The binder covers a largely helical face of an HPt domain-containing protein from Polaribacter, where phenylalanines and leucines form a hydrophobic patch bordered by serines and aspartates. Every structure and outcome here is a computed prediction, and none comes from an assay.

Target sequence: MQIENILTSEVVDLTSLKSFFSSDKDSLIQLVTVYLSDTKPRLALLKKSMDNVNYEEVRSICHFLKSSLGLMGVSCLEEITSLEKRAQNLDPEPIINERLQPITKVLDESIVEYQRILDQLQAL

Starting nanobody: QVQLQESGGGLVQAGGSLRLSCAASGNTERIDVMGWYRQAPGKEREFVAGIYETLRLYADSVKGRFTISRDNAKNTVYLQMNSLKPEDTAVYYCAALNSLRNPIYWGQGTQVTVSS

Here is the predicted structure of the unmutated complex.
């Protein structure tokens, strides 16, 4: 299976990765590996905040994730940016929780998809 | 909207070193990745090295010999090229990716020639 066939998805927009890294399997593996290792534990913390909001933690995670979501084509950059500001402003917990739900779902889906992509890249 | 200016190319003997620089100017706020490609005569442009936040990425052919680094205050990336080989001879292009807009921005290129 060629890299071009592996870099296909209905879940994440792979355009940036394909345009910059399509000829370099090892760089793609490193980039996807870093995304997964950075995002999985932070997603778990966001999910815990849905029970009892930790405002600074939510703000910090949103700030951190903004830089990777554009490159990795994960379709919640606007939502993450808005949630960062709402957490910084100490918006009421029900508002924070309402915003967290779609974000955590999109992040969950991206992790599943990038794990599939990583497994296929490593099998080459 | 983004301008990239390479410098530091030249002629060097095999085993020698060069340091390339690439300064970015213009609307640099949304640049996610910066790096280097090279193109030898009659060949396709190939990835050499890239930097994304703290992650540094290298093509297999240059690992251990080339080092990419970044000066965030100057919006400048560097490529330290050690143990140069004749097969490293190419035009080296600085590249920047704004993932929100998708086009890769390219510099004009700087020639690196490694003589035996």
């Amino acid at each position: 299976m060629q890299i071009e066939n592996i870099l296909t998805s209905e879940v994440v927009d792979l355009t940036s990765l394909k345009s910059f890294f399509s000829s370099d399997k090892d760089s793609l593996i490193q980039l996807v590996t870093v995304y997964l290792s950075d995002t999985k534990p932070r997603l778990a913390l966001l999910k815990k905040s849905m029970d009892n909001v930790n405002y600074e933690e939510v703000r910090s995670i949103c700030h951190f994730l903004k830089s990777s979501l554009g490159l990795m084509g994960v379709s919640c950059l606007e939502e993450i940016t808005s949630l960062e500001k709402r957490a910084q402003n100490l918006d009421p917990e029900p508002i924070i929780n309402e915003r967290l739900q779609p974000i955590t779902k999109v992040l969950d889906e991206s992790i599943v998809e990038y794990q599939r992509i990583l497994d296929q890249l490593q099998a080459l | 909207q983004v301008q990239l200016q390479e410098s530091g190319g030249g002629l060097v003997q095999a085993g020698g070193s060069l340091r390339l620089s690439c300064a970015a100017s213009g609307n640099t706020e949304r640049i996610d990745v910066m790096g280097w490609y090279r193109q030898a005569p009659g060949k396709e442009r190939e990835f050499v090295a890239g930097i994304y936040e703290t992650l540094r990425l290298y093509a297999d052919s240059v690992k251990g010999r080339f080092t990419i680094s970044r000066d965030n205050a100057k919006n400048t990336v560097y490529l330290q090229m050690n143990s140069l080989k004749p097969e490293d001879t190419a035009v080296y292009y600085c590249a920047a990716l704004n993932s929100l807009r998708n086009p890769i921005y390219w510099g004009q290129g700087t020639q690196v020639t490694v003589s035996s």

Residues are numbered sequentially along each chain, not by an antibody scheme. Each step makes one or more swaps in the binder and is compared with the running best, initially the starting nanobody.

Problem: Binder Val33 in CDR1 lies against target Phe20 and Leu71, while Asn102 in CDR3 touches target Thr15 and hydrogen-bonds to Ser16. What follows from V33D with N102R?

Solution: The variant ranks far lower, and no reliable binding arrangement emerges. A carboxylate against hydrophobic side chains is the likely cost, though the two swaps cannot be separated.

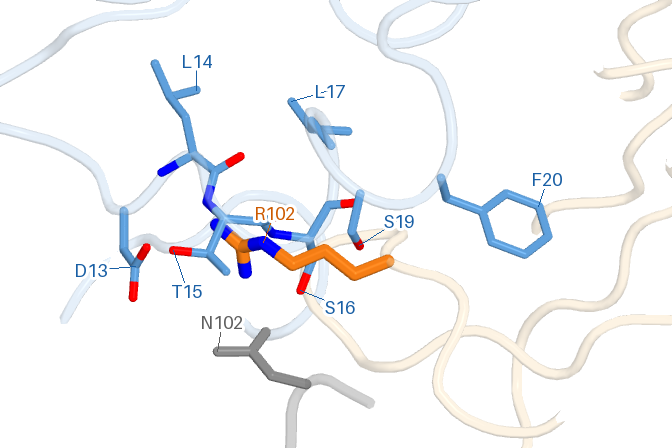
N102R, laid onto the earlier pose near target Thr15 and Ser16, with the old side chain gray, the new orange and target residues blue. In every panel, a dashed line is a polar contact in that particular model; the description keeps to bonds found in a majority of the models.

Problem: Tyr58 in CDR2 only grazes target Asp24 and Ser27. What does Y58N do?

Solution: Predicted affinity is about the same, and the starting design stays. Asparagine is just as peripheral, so the ring probably contributes little.

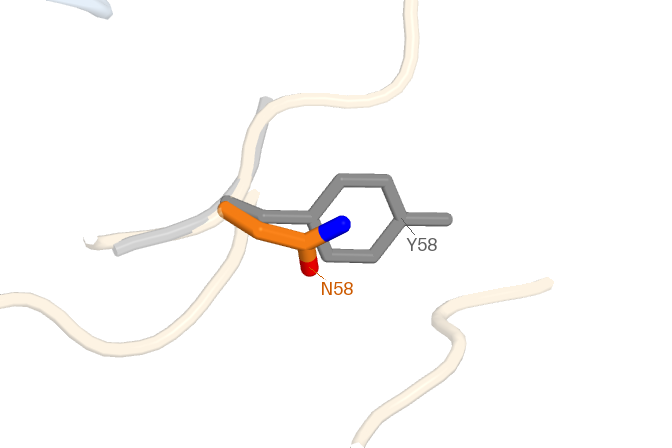
Y58N, with no target residue close enough to draw.

Problem: Met34 in CDR1 skims target Phe20, Tyr58 lies at the edge, and Leu100 in CDR3 rests on target Leu77. How do M34I, Y58P and L100P fare together?

Solution: This variant is predicted to bind better and becomes the running best. The swapped positions keep their contacts, while binder Val33 gains target Phe21, framework Phe47 gains Phe20, and framework Tyr37 bonds to the Ser19 backbone. The prolines may stiffen their loops helpfully, but no swap can be credited alone.

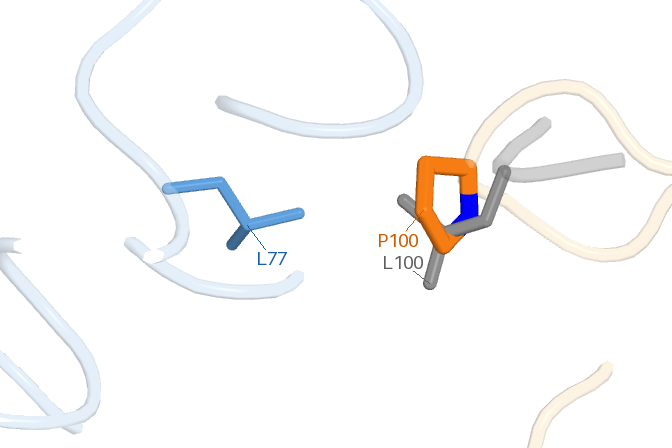
L100P beside target Leu77.

Problem: Asp32 in CDR1 hardly reaches target Ser67. What comes of D32L?

Solution: The design ranks higher, and Leu32 is carried forward. It settles against target Ser67 and Leu71, probably extending the hydrophobic interface where a charge offered little.

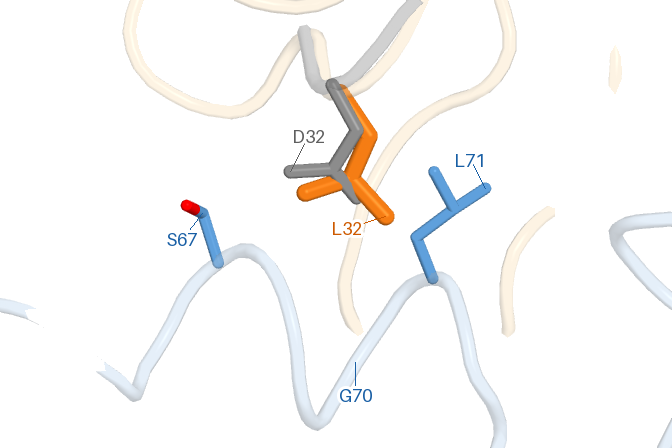
D32L with target Ser67, Gly70 and Leu71.

Problem: Pro58 is peripheral, Ala96 in CDR3 brushes target Phe20, and Leu97 lies on target Ser16 and Phe20. What about P58I, A96S and L97S?

Solution: A far weaker binder is expected, with no dependable placement on the target. Two small polar side chains near target Phe20 may remove useful hydrophobic cover, although losing the proline could also matter.

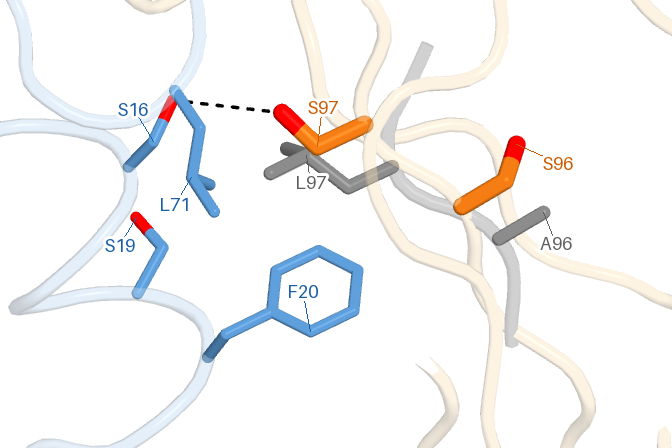
L97S and A96S near target Ser16, Ser19, Phe20 and Leu71.

Problem: Tyr52 in CDR2 contacts target Leu31, Ser68 and Leu71 and bonds to the Ser68 backbone. Ile104 in CDR3 covers target Ser19 and Phe20. How do Y52H and I104V compare?

Solution: Predicted affinity is much lower. Val104 keeps both partners, but His52 touches only target Ser67 and Leu71, without the hydrogen bond. The shorter, more polar ring is the likelier culprit.

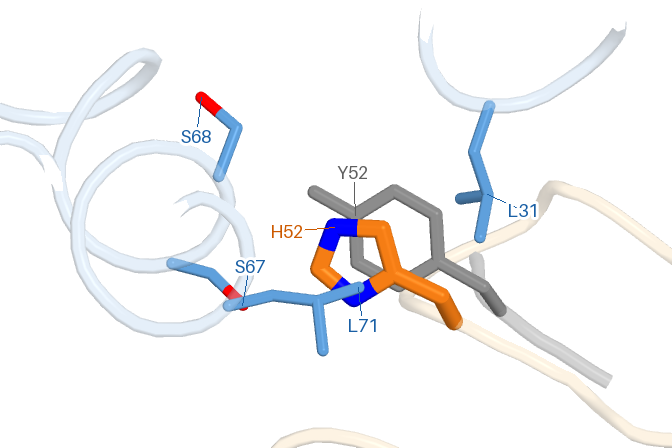
Y52H among target Leu31, Ser67, Ser68 and Leu71.

Problem: Leu57 in CDR2 nestles among target Phe21, Ser27, Gln30 and Leu31. What happens with L57I?

Solution: It ranks far lower. Isoleucine loses target Gln30, and binder Val33, Tyr37 and Asp60 each lose a contact too. Branching nearer the backbone seems to disturb the fit, despite similar size and hydrophobicity.

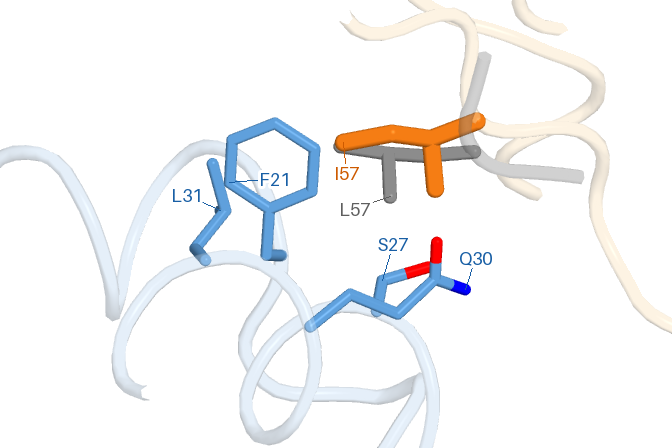
L57I among target Phe21, Ser27, Gln30 and Leu31.

Problem: Ile104 sits over target Ser19 and Phe20. What is the effect of I104L?

Solution: The two designs rank about level, so Ile104 stays. Leucine touches only target Phe20, which binder Ala95 and Leu97 cease to pack against. This part of the interface appears to tolerate some rearrangement.

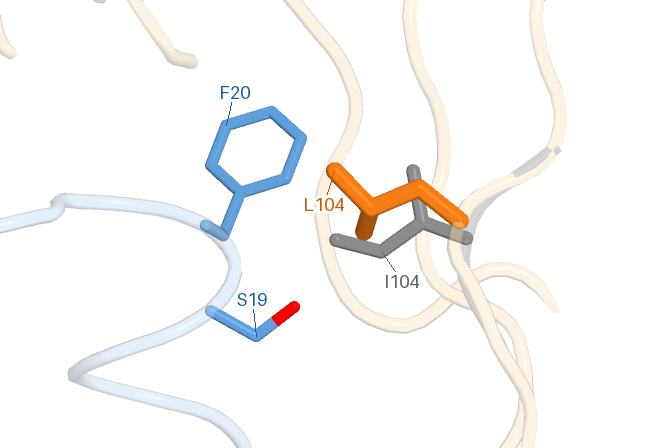
I104L beside target Ser19 and Phe20.

Problem: Leu57 meets target Phe21, Ser27, Gln30 and Leu31. How does L57F fare?

Solution: It is predicted to bind far worse. The ring retains all four partners, but binder Leu55 loses target Leu31 and Asp60 loses its backbone bond to target Asp24. The extra bulk may displace its neighbours.

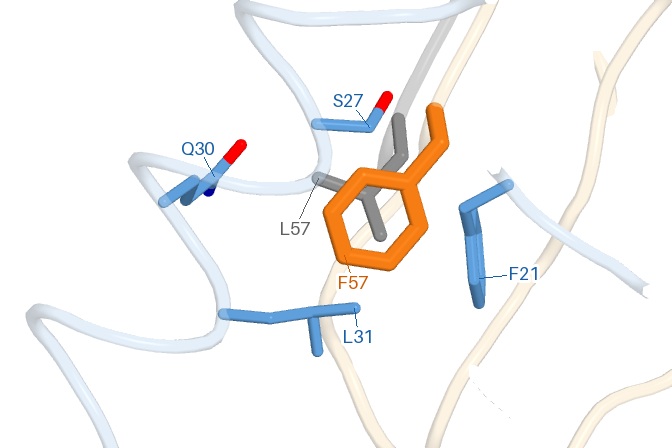
L57F with target Phe21, Ser27, Gln30 and Leu31.

Problem: Ile34 skims target Phe20, Leu55 in CDR2 lies along target Gln30, Leu31 and Val34, and Asn102 bonds to target Ser16 and the Gly70 backbone. What do I34Y, L55F and N102T yield?

Solution: The result ranks much lower. Phe55 keeps only target Val34, Thr102 has no lasting contact, and binder Val33 loses target Phe21 and Leu71. Tyr34 stays marginal. Poorer hydrophobic packing is a plausible cause, with the blame unresolved.

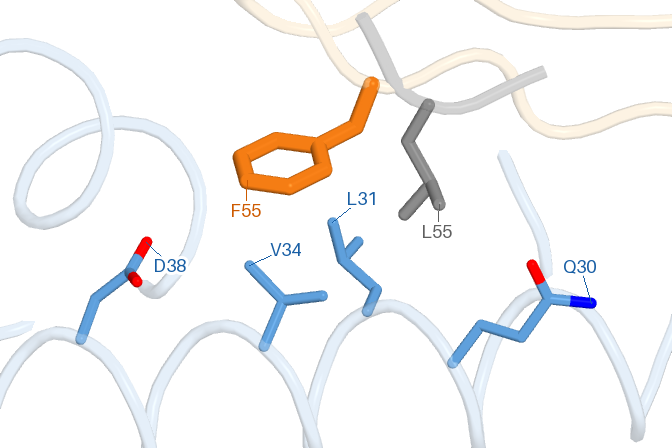
L55F near target Gln30, Leu31, Val34 and Asp38.

Problem: Pro58 barely reaches target Asp24 and Ser27, and Ala96 barely reaches target Phe20. What follows from P58H with A96V?

Solution: Predicted affinity is far lower. Both positions remain marginal, while binder Tyr37 and Asp60 lose bonds to target Ser22 and Asp24. The swapped residues' own contacts do not explain the drop.

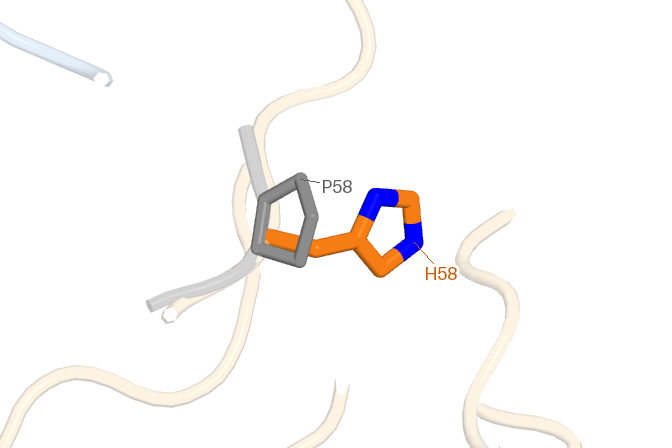
P58H, with no target residue within drawing range.

Problem: Ile34 is at the fringe of target Phe20, and Leu97 covers target Ser16 and Phe20. How do I34K and L97Y do?

Solution: The pair is expected to make a much weaker binder. Tyr97 adds a bond to target Ser16 and reaches Leu71, yet binder Tyr37 and Phe47 each lose a contact. Position 34 usually faces a nanobody's core, where lysine could be disruptive.

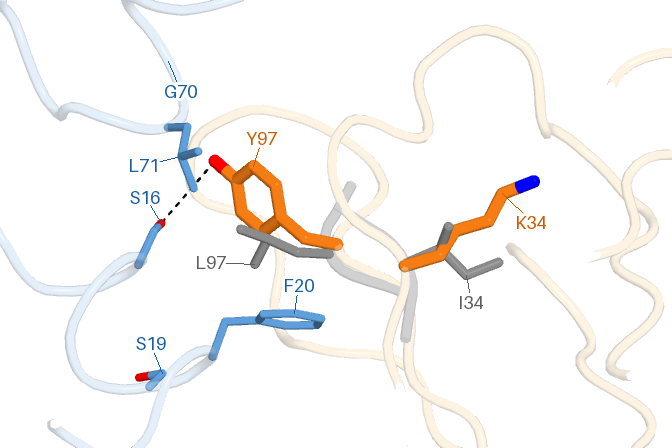
L97Y and I34K near target Ser16, Ser19, Phe20, Gly70 and Leu71.

Problem: Gly35 in CDR1 has only a glancing contact with target Phe20. What does G35L do?

Solution: It ranks far lower, and the complex cannot be modelled with confidence. Glycine probably leaves room for the target's ring, and leucine would crowd that space.

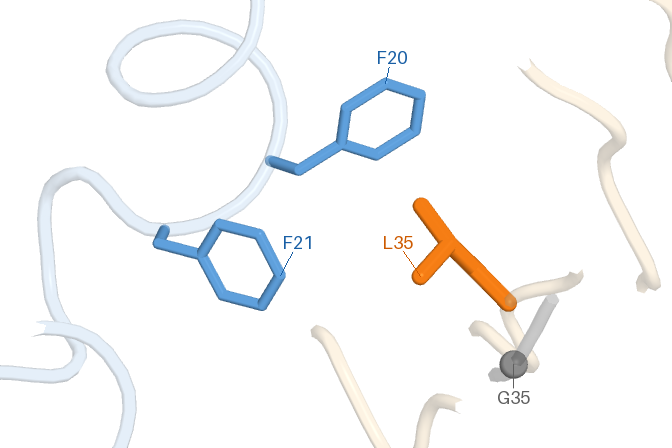
G35L beside target Phe20 and Phe21.

Problem: Tyr52 bonds to the target Ser68 backbone, Leu57 sits among target Phe21, Ser27, Gln30 and Leu31, and Pro58 is peripheral. What comes of Y52F, L57F and P58Y?

Solution: The variant is predicted to bind worse. Phe52 packs but has no hydroxyl for the bond, and binder Leu55 again loses target Leu31. The drop is smaller than with L57F alone, which the contacts leave unexplained.

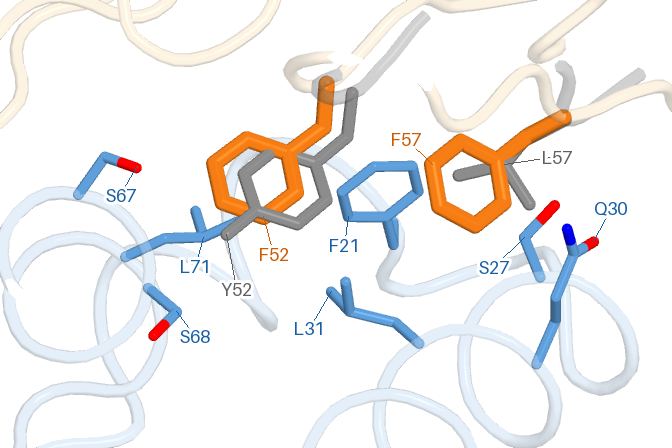
Y52F and L57F with target Phe21, Ser27, Gln30, Leu31, Ser67, Ser68 and Leu71.

Problem: Glu53 in CDR2 hydrogen-bonds to target Ser67, and Leu57 lies against target Phe21, Leu31 and their neighbours. What about E53V with L57P?

Solution: Predicted affinity is much lower, and no convincing complex forms. Valine cannot make that bond, and proline may distort the backbone while filling less space than leucine.

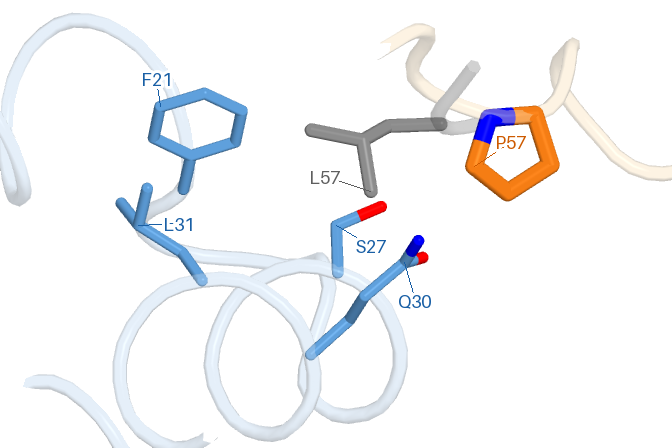
L57P near target Phe21, Ser27, Gln30 and Leu31.

Problem: Ser99 in CDR3 has no consistent target contact, while Asn102 bonds to target Ser16 and the Gly70 backbone. How do S99G and N102K fare?

Solution: A stronger binder is expected, and both swaps join the running best. Neither new residue holds a lasting contact, but binder Arg101 gains a salt bridge to target Asp13 and a backbone bond to Ser16. The loop apparently rearranges, outweighing the lost asparagine bonds and some packing by Leu97 and Ile104.

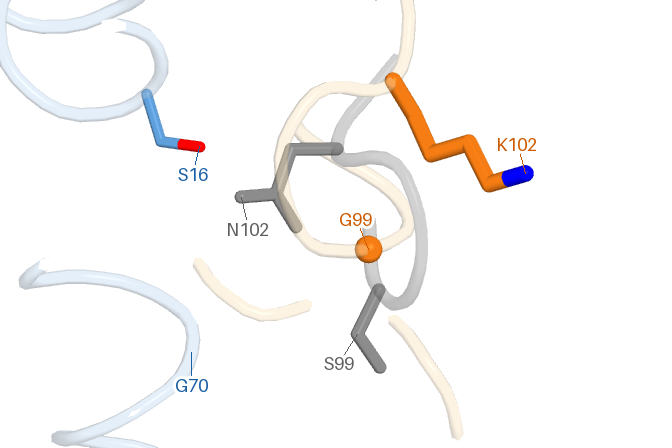
N102K and S99G near target Ser16 and Gly70.

Problem: Gly35 borders target Phe20. Tyr52 now bonds to target Ser67 as well as the Ser68 backbone. What do G35P and Y52F give?

Solution: The design ranks far lower. Pro35 presses on target Phe20, but binder Phe47 loses that partner, and Phe52 makes neither hydrogen bond. Crowding and the missing hydroxyl may both contribute.

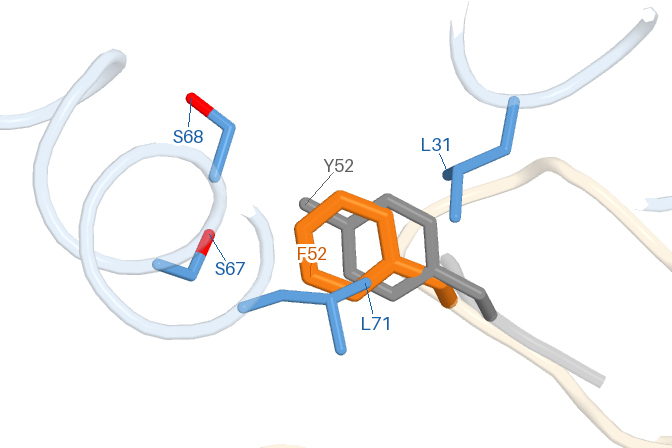
Y52F among target Leu31, Ser67, Ser68 and Leu71.

Problem: Leu57 still touches target Phe21, Ser27, Gln30 and Leu31, with Pro58 at the edge. What follows from L57A and P58V?

Solution: This pair is predicted to bind much worse. Ala57 reaches only target Ser27, probably leaving a hydrophobic gap, while Val58 remains peripheral.

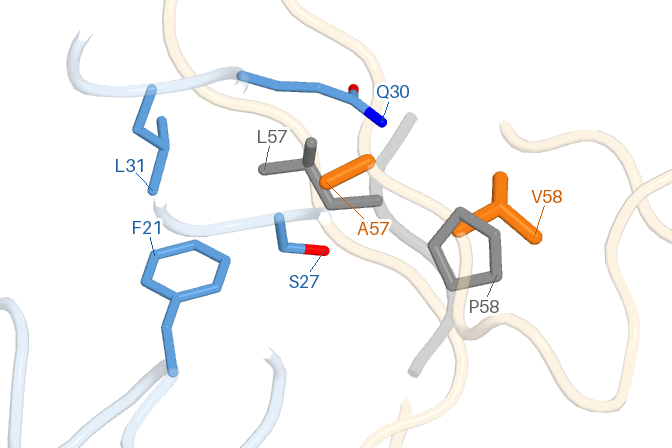
L57A and P58V near target Phe21, Ser27, Gln30 and Leu31.

Problem: Tyr52 and Glu53 both bond to target Ser67, and Pro58 grazes target Asp24 and Ser27. How do Y52H, E53G and P58Y compare?

Solution: Predicted affinity is lower. His52 packs on target Leu31, Ser67 and Leu71 without hydrogen bonding, Gly53 loses contact, and Tyr58 stays marginal. The missing polar anchors are a likely cause.

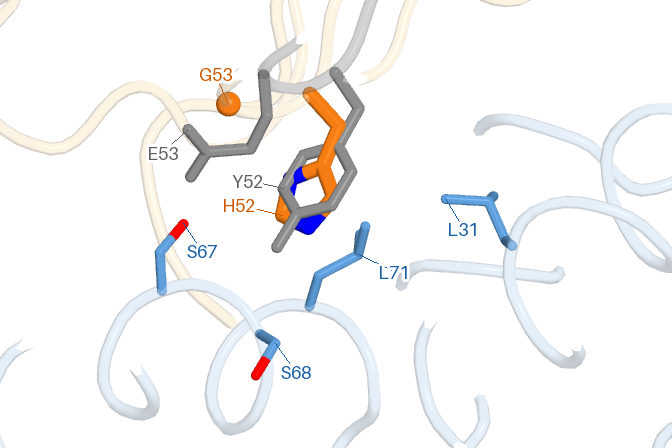
Y52H and E53G near target Leu31, Ser67, Ser68 and Leu71.

The overall best carries D32L, M34I, Y58P, S99G, L100P and N102K. It ranks far higher than the start, and its interface is predicted with confidence.

Final nanobody: QVQLQESGGGLVQAGGSLRLSCAASGNTERILVIGWYRQAPGKEREFVAGIYETLRLPADSVKGRFTISRDNAKNTVYLQMNSLKPEDTAVYYCAALNGPRKPIYWGQGTQVTVSS

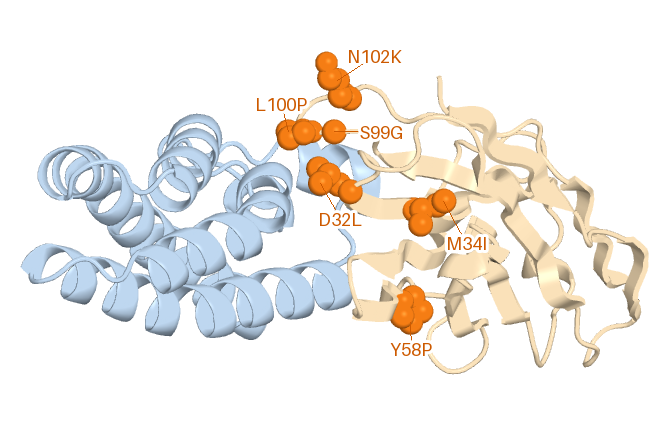
The whole final complex, with the target pale blue, the binder pale orange and side chains that differ from the start as orange spheres.

The predictions favor close-fitting hydrophobic cover for target Phe20, Phe21, Leu31 and Leu71. Binder Val33, Phe47, Leu55 and Leu57 supply much of it, with Ala95 and Ile104 on Phe20. The clearest single-swap lessons are leucine over aspartate at 32, leucine over isoleucine or phenylalanine at 57, and glycine over leucine at 35.

Around that patch, the predictions favor polar anchors: binder Tyr52 and Glu53 at target Ser67 and Ser68, binder Tyr37 at target Ser22 and the nearby backbone, and binder Arg101 and Lys63 opposite target Asp13 and Asp26. Position 104 tolerates leucine. Avoid bulk at 35 and reshaping 57. On the weaker evidence of combined swaps, also avoid charge at 33 or 34, phenylalanine at 55, and replacing Tyr52, Ala96 or Leu97.